Student: The target is a tRNA (adenine(58)-N(1))-methyltransferase catalytic subunit TRM61 C-terminal domain-containing protein from Thermoprotei.

Target sequence: MILVKSGIGPGSRVVEAGTGSGFLTAYLAHAVRPDGRVYSYELRPEFQEVARRNLSILGLDCFVTFKLKDIRDGIDEDDVDAVILDMPSPWAVVEHAYAKLRHGGSFVAFVPTVNQMERVALELRRRGFLDVEALELMAREYKVAPGETRPVTVSVTHTGFLVCARRP

Starting minibinder: RTIRIILSLLLDDYLMVQFEFDGETYNLFATEDKMAVNTEDGGEVDLDVPVYMEGDDIVRLEVDGVPVRFRAAR

Predicted complex (target, then binder):
């Protein structure tokens, strides 16, 4: 879904925060090959070290520039194609993203709650982003059996929210 | 105790899997030669997670002896 909503592909320049263990970072690094780059922001050096090792295991570290910086203090890269946020308080990055995204570039944020989804969406609209979408990500398990196929009633409903927008 | 696959990607010669086990979320990064498993935020773990490829995109993995088979996304 991220690639479809953001238009990320070969040659893309993508800002990501937070790096965490590097799972999303690796996915993005693979998607931007051979001539793109992921600029991945992480505040904590010990987590950045883990992510660097994980990317190295996959042979993808050469497509990543690891930034040991709080992205809320600013984005260093100009005219990027996308800003992808999986971090606390992504609304604090909206102004920086607007300044650094190219025209037509994509903003994407993952948040755990409806209140946070609303806050990001409103800040995006306030700043002047276009095509603001708020989506709920859900997975529902089904028990599949002949004549007994039905949703798993005791399954924990996984919920998360995606907020997407475009820089004019 | 069950394994829930949250996200899986089979990329060229790499496999990435996010899974839930025993209420915790883990990230797995693997090639044919190397593997790492971490908590979601990057903490190191000492889990035994054997991984087997069964054809082009079918993966079987075990976590503490609990098996799961799934089709990895490309």
């Amino acid at each position: 879904m991220i690639l479809v909503k953001s238009g990320i592909g070969p040659g893309s320049r993508v800002v990501e925060a937070g790096t965490g263990s590097g799972f999303l970072t690796a996915y993005l690094a693979h998607a931007v090959r051979p001539d793109g780059r992921v600029y991945s922001y992480e505040l904590r050096p010990e987590f950045q070290e883990v992510a660097r090792r994980n990317l190295s295991i996959l042979g993808l570290d050469c497509f990543v520039t690891f930034k040991l910086k709080d992205i809320r203090d600013g984005i260093d890269e100009d005219d990027v194609d996308a800003v992808i946020l999986d971090m606390p308080s992504p609304w604090a990055v909206v102004e920086h993203a607007y300044a650094k995204l190219r025209h037509g570039g994509s903003f994407v944020a993952f948040v755990p709650t409806v209140n946070q989804m609303e806050r990001v969406a409103l800040e995006l609209r306030r700043r002047g982003f276009l095509d603001v979408e708020a989506l709920e990500l859900m997975a529902r398990e089904y028990k599949v059996a002949p004549g007994e196929t039905r949703p798993v009633t005791v399954s924990v409903t996984h919920t998360g929210f995606l907020v997407c927008a475009r820089r004019p | 105790r069950t394994i829930r696959i949250i996200l899986s990607l089979l990329l060229d010669d790499y496999l990435m899997v996010q899974f839930e086990f025993d209420g915790e979320t883990y990230n797995l990064f693997a090639t044919e030669d190397k593997m790492a498993v971490n908590t979601e935020d990057g903490g190191e773990v000492d889990l035994d997670v054997p991984v087997y490829m069964e054809g082009d995109d079918i993966v079987r993995l075990e976590v503490d002896g609990v098996p799961v088979r799934f089709r990895a996304a490309r």

Tutor: None of these binders has been made or tested, so every structure and binding effect is a prediction.

Student: What happens when the binder's Met16 goes to Phe?

Tutor: The modelled interface deteriorates sharply. From the second strand, Met16 nestles among the target's Phe23, Ala26, Tyr27 and Leu58, whereas the mutant cannot be placed reliably. A rigid ring probably fits that hydrophobic space less well than a flexible chain.

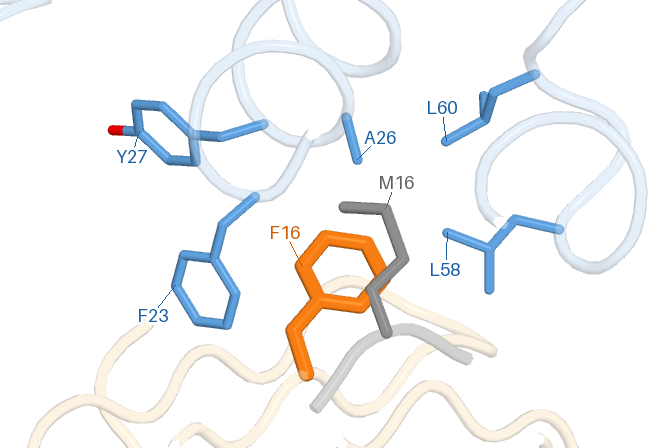
Met16 to Phe near target Phe23, Ala26, Tyr27 and Leu58, with the old side chain gray, the new one orange and target residues blue. Only one of the repeated predictions is pictured each time, with dashes for its possible hydrogen bonds; the description keeps to bonds found in a majority of the models.

Student: And next door, Val17 to Tyr?

Tutor: Predicted binding is reduced. Val17 only grazes target Phe23, yet with Tyr the binding pose becomes uncertain. So faint a contact doesn't explain the loss.

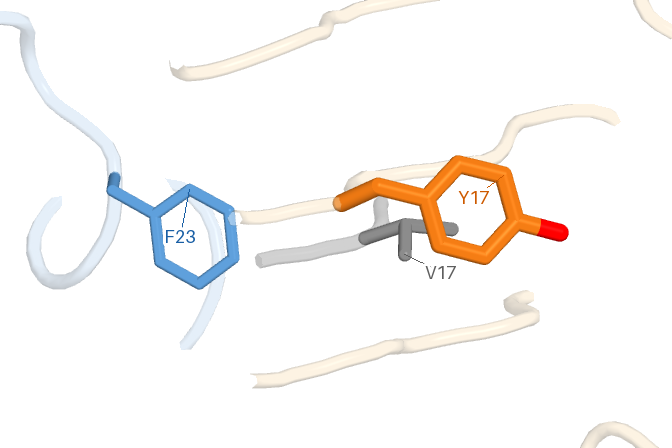
Val17 to Tyr beside target Phe23.

Student: What about Arg4 to Tyr, on the first strand?

Tutor: Predicted binding is essentially unchanged. Arg4 brushes the target's Glu141 and His158. Tyr rests against Glu141, and binder Lys34 reaches target Ile57, to no net benefit. The starting design remains the current lead.

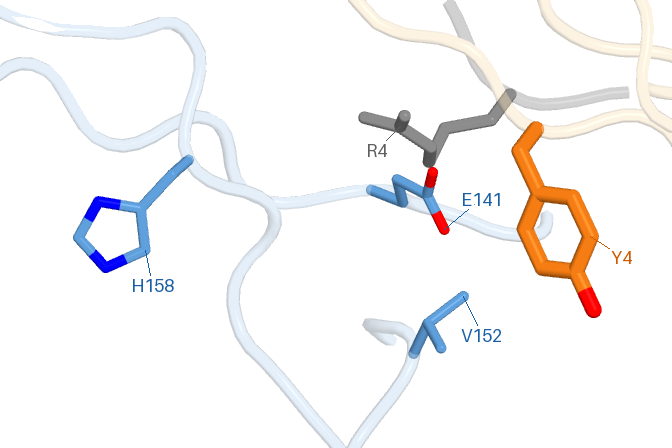
Arg4 to Tyr near target Glu141, Val152 and His158.

Student: Suppose Met16 to Phe comes with Met35 to Val?

Tutor: The calculation strongly disfavors the pair. Met35, on the fourth strand, only skims target Ile57, and the mutant has no dependable pose. Phe16 did as much alone, so Val35's effect is hidden.

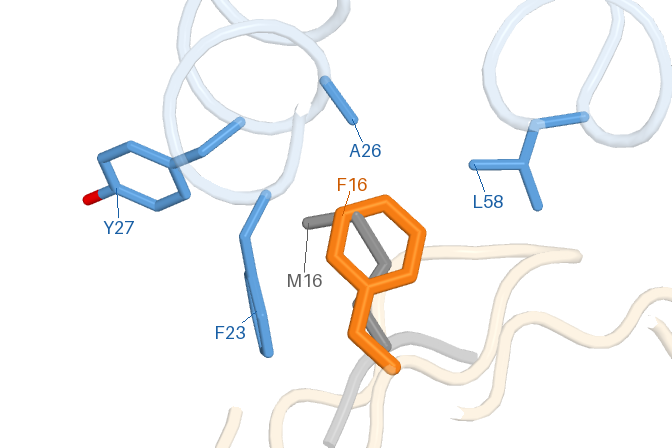
Met16 to Phe amid target Phe23, Ala26, Tyr27 and Leu58.

Student: And Tyr14 to His with Met16 to Phe?

Tutor: That is a much poorer predicted binder. Tyr14, on the second strand, lies against the target's His30, Leu58 and Leu60 and hydrogen-bonds to its Arg33. The mutant's placement is again uncertain, and with Phe16 present we cannot judge His14.

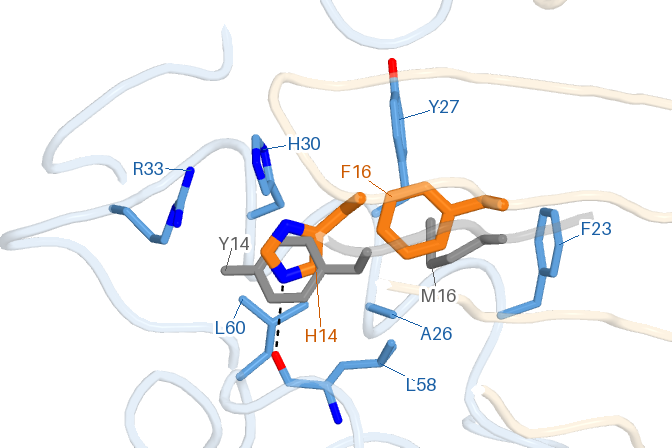
Tyr14 to His and Met16 to Phe near target Phe23, Tyr27, His30, Arg33 and Leu58.

Student: How do Arg4 to Ile and Leu9 to Gln fare?

Tutor: The modelled interface holds about level. Ile4 has no lasting target contact, while Gln9, on the first strand, leans on target Tyr27 as Leu did. That spot apparently tolerates a polar tip.

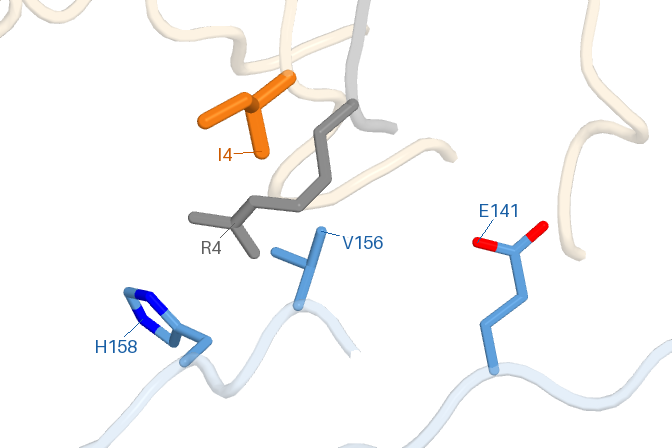
Arg4 to Ile near target Glu141, Val156 and His158.

Student: What does Asp41 to Gly do?

Tutor: It leaves predicted binding about the same. This loop Asp sits against target Phe47, which Gly hardly reaches, so that contact seems dispensable.

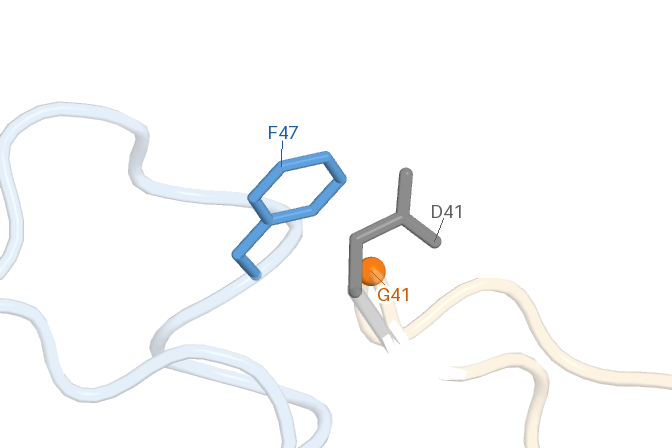
Asp41 to Gly beside target Phe47.

Student: What about Tyr14 to Lys?

Tutor: The modelled interface improves, and this becomes the current lead. Lys keeps Tyr's contacts with the target's His30, Leu58 and Leu60, but trades the hydrogen bond to Arg33 for one to the Leu58 backbone. Binder Asp12 also gains a hydrogen bond to target His30, and binder Lys34 meets target Ile57.

Student: Isn't that a positive charge beside target Arg33?

Tutor: Yes, but the gains apparently outweigh it. Lysine's long hydrocarbon stem can cover leucines while its amine reaches a backbone carbonyl.

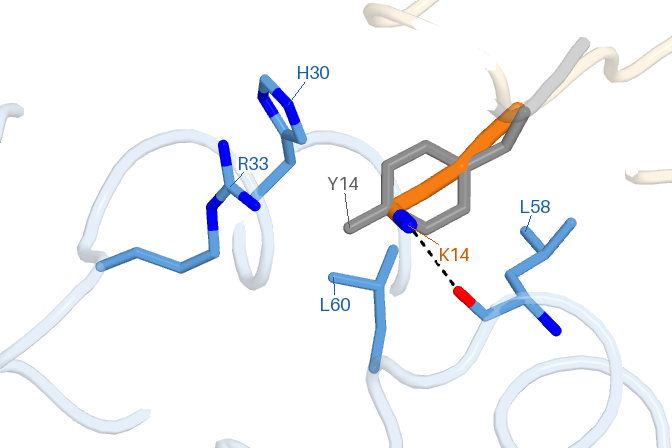
Tyr14 to Lys among target His30, Arg33, Leu58 and Leu60.

Student: Building on that, Met35 to Ile and Asn38 to Arg?

Tutor: Predicted binding falls steeply. Asn38, on the fourth strand, touches target Val50 and hydrogen-bonds to target Asn54. Arg loses both and brings its charge near target Arg53. Repulsion without a compensating bond is a plausible cause, though Ile35 also loses a faint contact with target Ile57.

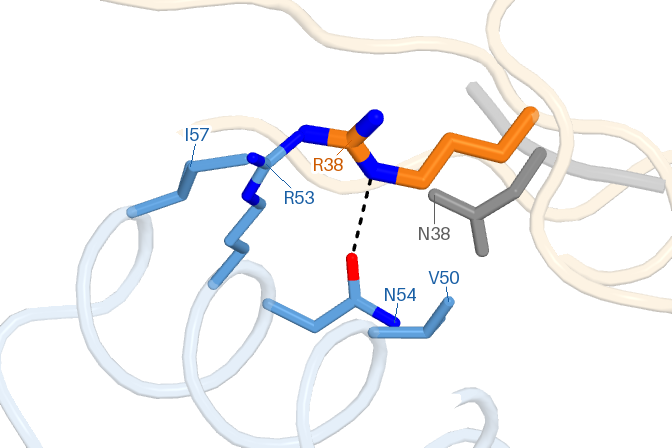
Asn38 to Arg near target Val50, Arg53, Asn54 and Ile57.

Student: How about Arg4 to Ala, Leu11 to Glu and Asn27 to Tyr?

Tutor: Together they are heavily disfavored by the calculation. Leu11 spans the target's Tyr27 and His30, but Glu keeps only His30, which binder Asp12 no longer hydrogen-bonds and Lys14 no longer touches. Binder position 27 still meets target Phe23, and position 4 stays clear. A carboxylate may suit that aromatic patch badly, but no mutation is isolated.

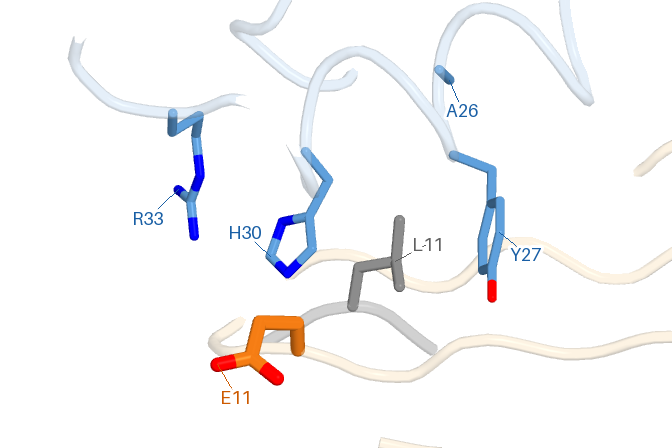
Leu11 to Glu near target Ala26, Tyr27, His30 and Arg33.

Student: And Val17 to Tyr with Asn27 to Gln?

Tutor: The modelled interface deteriorates markedly. Gln27, on the third strand, keeps target Phe23 and hydrogen-bonds to target Ser21, while Tyr17, like Val, only grazes Phe23. However, binder Lys14 and Lys34 lose target His30 and Ile57 respectively. Tyr17 is a suspect, having been disfavored alone.

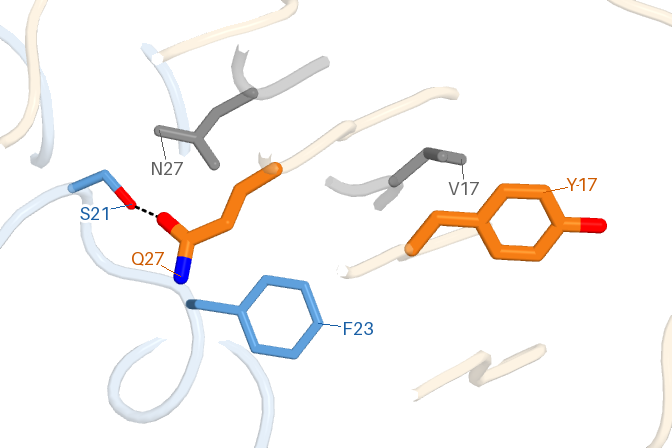
Val17 to Tyr and Asn27 to Gln near target Ser21 and Phe23.

Student: What comes of Glu40 to Pro, Glu44 to Asp and Met53 to Phe?

Tutor: This is a better predicted binder, and all three carry into the current lead. The contacts don't explain it: Pro40 just brushes target Phe47, Asp44 loses Glu's salt bridge to target Arg53, and binder position 53 stays off the interface. Proline might stiffen its loop, but the credit cannot be divided.

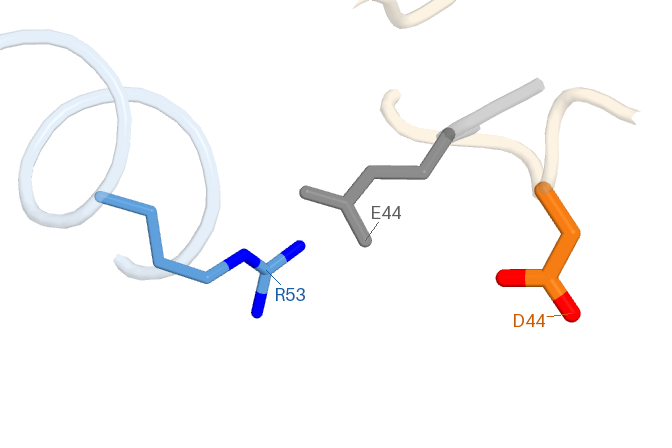
Glu44 to Asp near target Arg53.

Student: Next, Val17 to Gln, Phe29 to Asp and Asn38 to Met?

Tutor: Predicted binding is greatly reduced, and no reliable pose emerges. Phe29, on the third strand, normally fits against the target's Gly22, Phe23, Asn54 and Leu58. A small charged group there would probably be costly, although Met38 also replaces a hydrogen-bonding side chain and Gln17 may contribute.

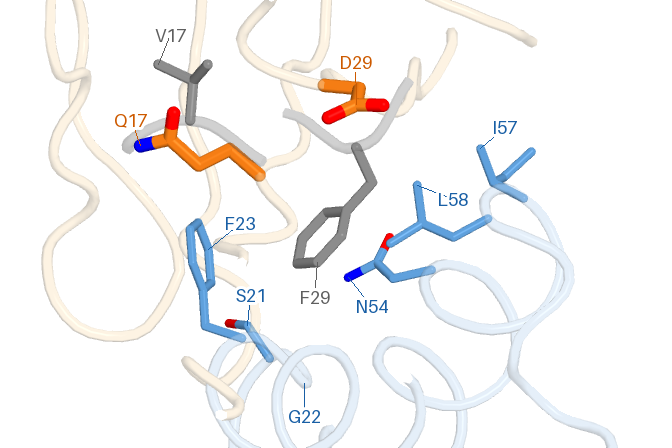
Phe29 to Asp and Val17 to Gln, laid onto the earlier design's pose, near target Gly22, Phe23, Asn54 and Leu58.

Student: What about Met16 to Phe in this background, with Ala36 to Ser?

Tutor: The calculation disfavors it by a wide margin. Phe16 keeps the target's Phe23, Ala26 and Leu58, and Ser36 swaps contact with target Ile57 for a hydrogen bond to Asn54. Binder Pro40 gains backbone hydrogen bonding to target Ser21, but Leu11 loses target Tyr27, and Lys14 loses target His30 and its bond to Leu58. The ring may push its neighbors out of position.

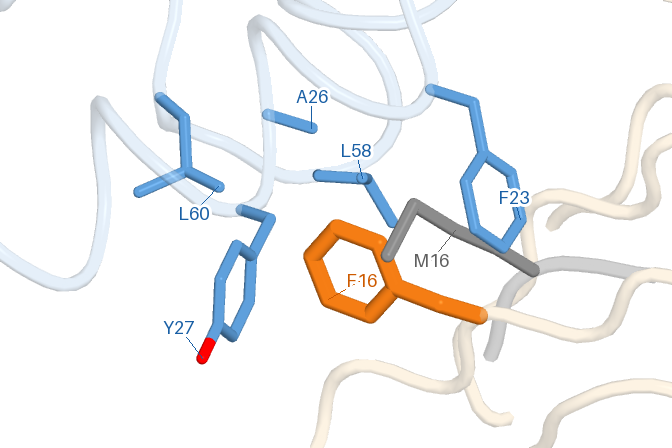
Met16 to Phe among target Phe23, Ala26, Tyr27, Leu58 and Leu60.

Student: And Leu7 to Phe with Leu9 to Met?

Tutor: Predicted binding is improved, making this the current lead. Leu7 has no persistent contact in the preceding lead, whereas Phe reaches from the first strand to target Phe23. Met9 retains target Tyr27. The new aromatic pairing is a likely reason, though Met may help too.

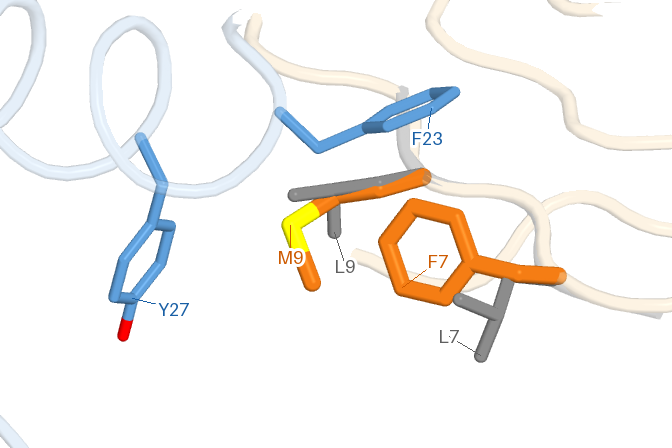
Leu7 to Phe and Leu9 to Met beside target Phe23 and Tyr27.

Student: What of Leu11 to Val, Gln18 to Lys and Ala36 to Ser?

Tutor: Predicted binding hardly moves, so they are not kept. Val11 holds target His30 and exchanges Tyr27 for Leu60, Lys18 touches target Phe23 as Gln did, and Ser36 again trades target Ile57 for Asn54. Binder Phe7 and Met16 gain target Tyr27, perhaps offsetting the hydrogen bonds lost by Asp12 and Lys14. Ser36 being tolerated here points toward Phe16 as the trouble in their shared round.

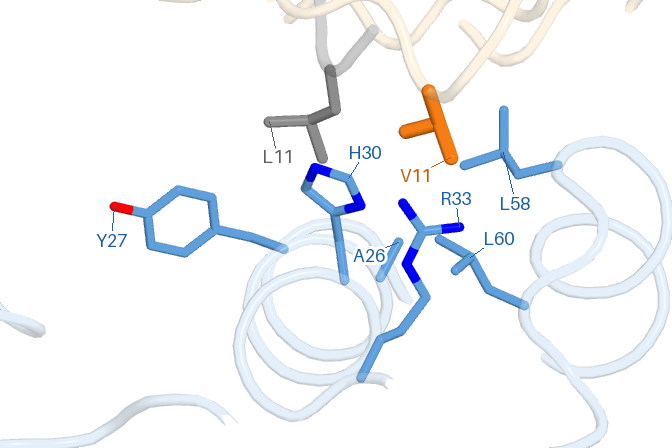
Leu11 to Val near target Tyr27, His30, Arg33 and Leu60.

Student: Does Ala30 to Trp change anything?

Tutor: The calculation is largely indifferent, and the current lead stays. Despite its bulk, Trp only skims the target's Ile57 and Leu58, as Ala does, so it probably points away from them.

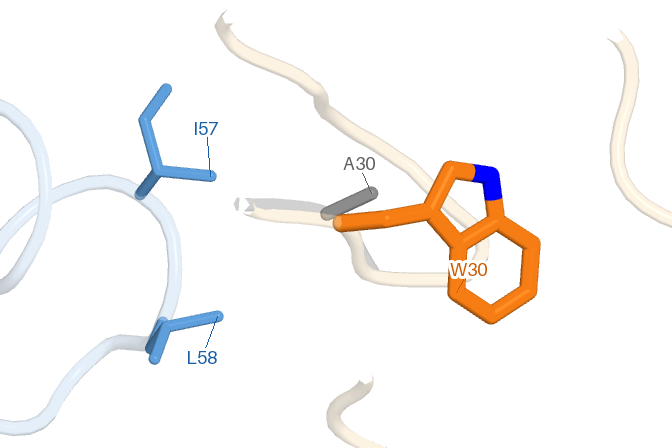
Ala30 to Trp near target Ile57 and Leu58.

Student: And Met9 to Tyr?

Tutor: It gives a poorer predicted binder. Tyr keeps target Tyr27 and adds Phe23, but binder Ala36 loses target Ile57. Since Leu, Gln and Met all seem acceptable here, the ring may shift how the binder sits.

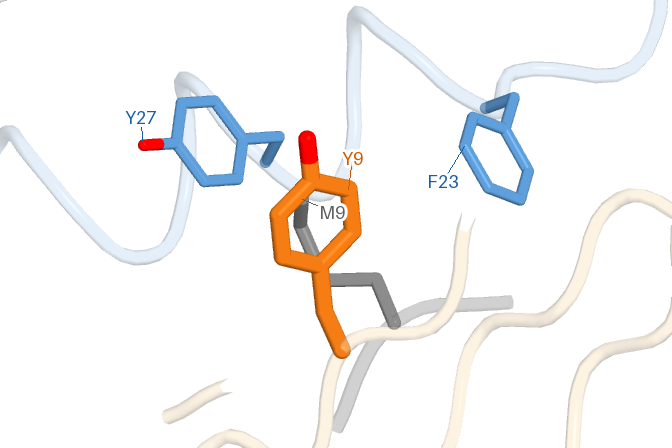
Met9 to Tyr beside target Phe23 and Tyr27.

Student: Which design comes out best overall?

Tutor: The one carrying Leu7 to Phe, Leu9 to Met, Tyr14 to Lys, Glu40 to Pro, Glu44 to Asp and Met53 to Phe. It is a far better predicted binder than the start, with a confidently modelled interface.

Final sequence: RTIRIIFSMLLDDKLMVQFEFDGETYNLFATEDKMAVNTPDGGDVDLDVPVYFEGDDIVRLEVDGVPVRFRAAR

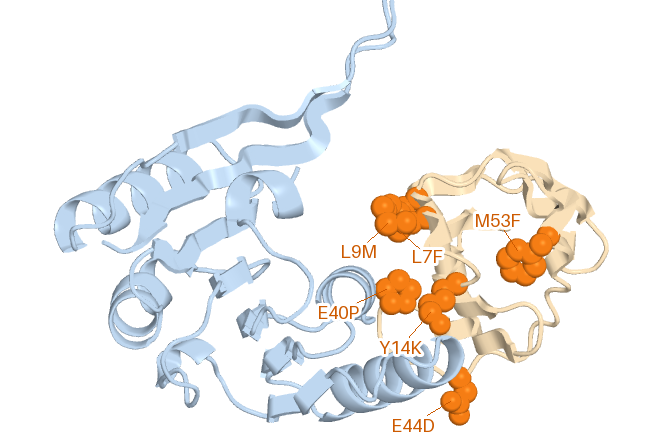
The final complex, with the target pale blue, the binder pale orange and side chains that differ from the start as orange spheres.

Student: So what does this target want from a binder?

Tutor: The predictions favor a sheet whose nonpolar side chains cover the target's helical face around Phe23, Tyr27, His30 and Leu58. On the binder, that means aromatic Phe7 and Phe29 against target Phe23, flexible Met16 between target Phe23 and Leu58, and nonaromatic chains such as Met9 and Leu11 along target Tyr27.

Around that core, they favor polar partners: Lys14 for the target's Leu58 backbone, Asp12 for its His30 and Arg33, Asn27 for its Ser21 and Asn38 for its Asn54. Binder positions 4, 30 and 41 appear tolerant.

They disfavor Phe at binder position 16 and Tyr at 9 or 17. Less certainly, because these came with other mutations, they argue against acids at 11 or 29 and Arg at 38, beside target Arg53.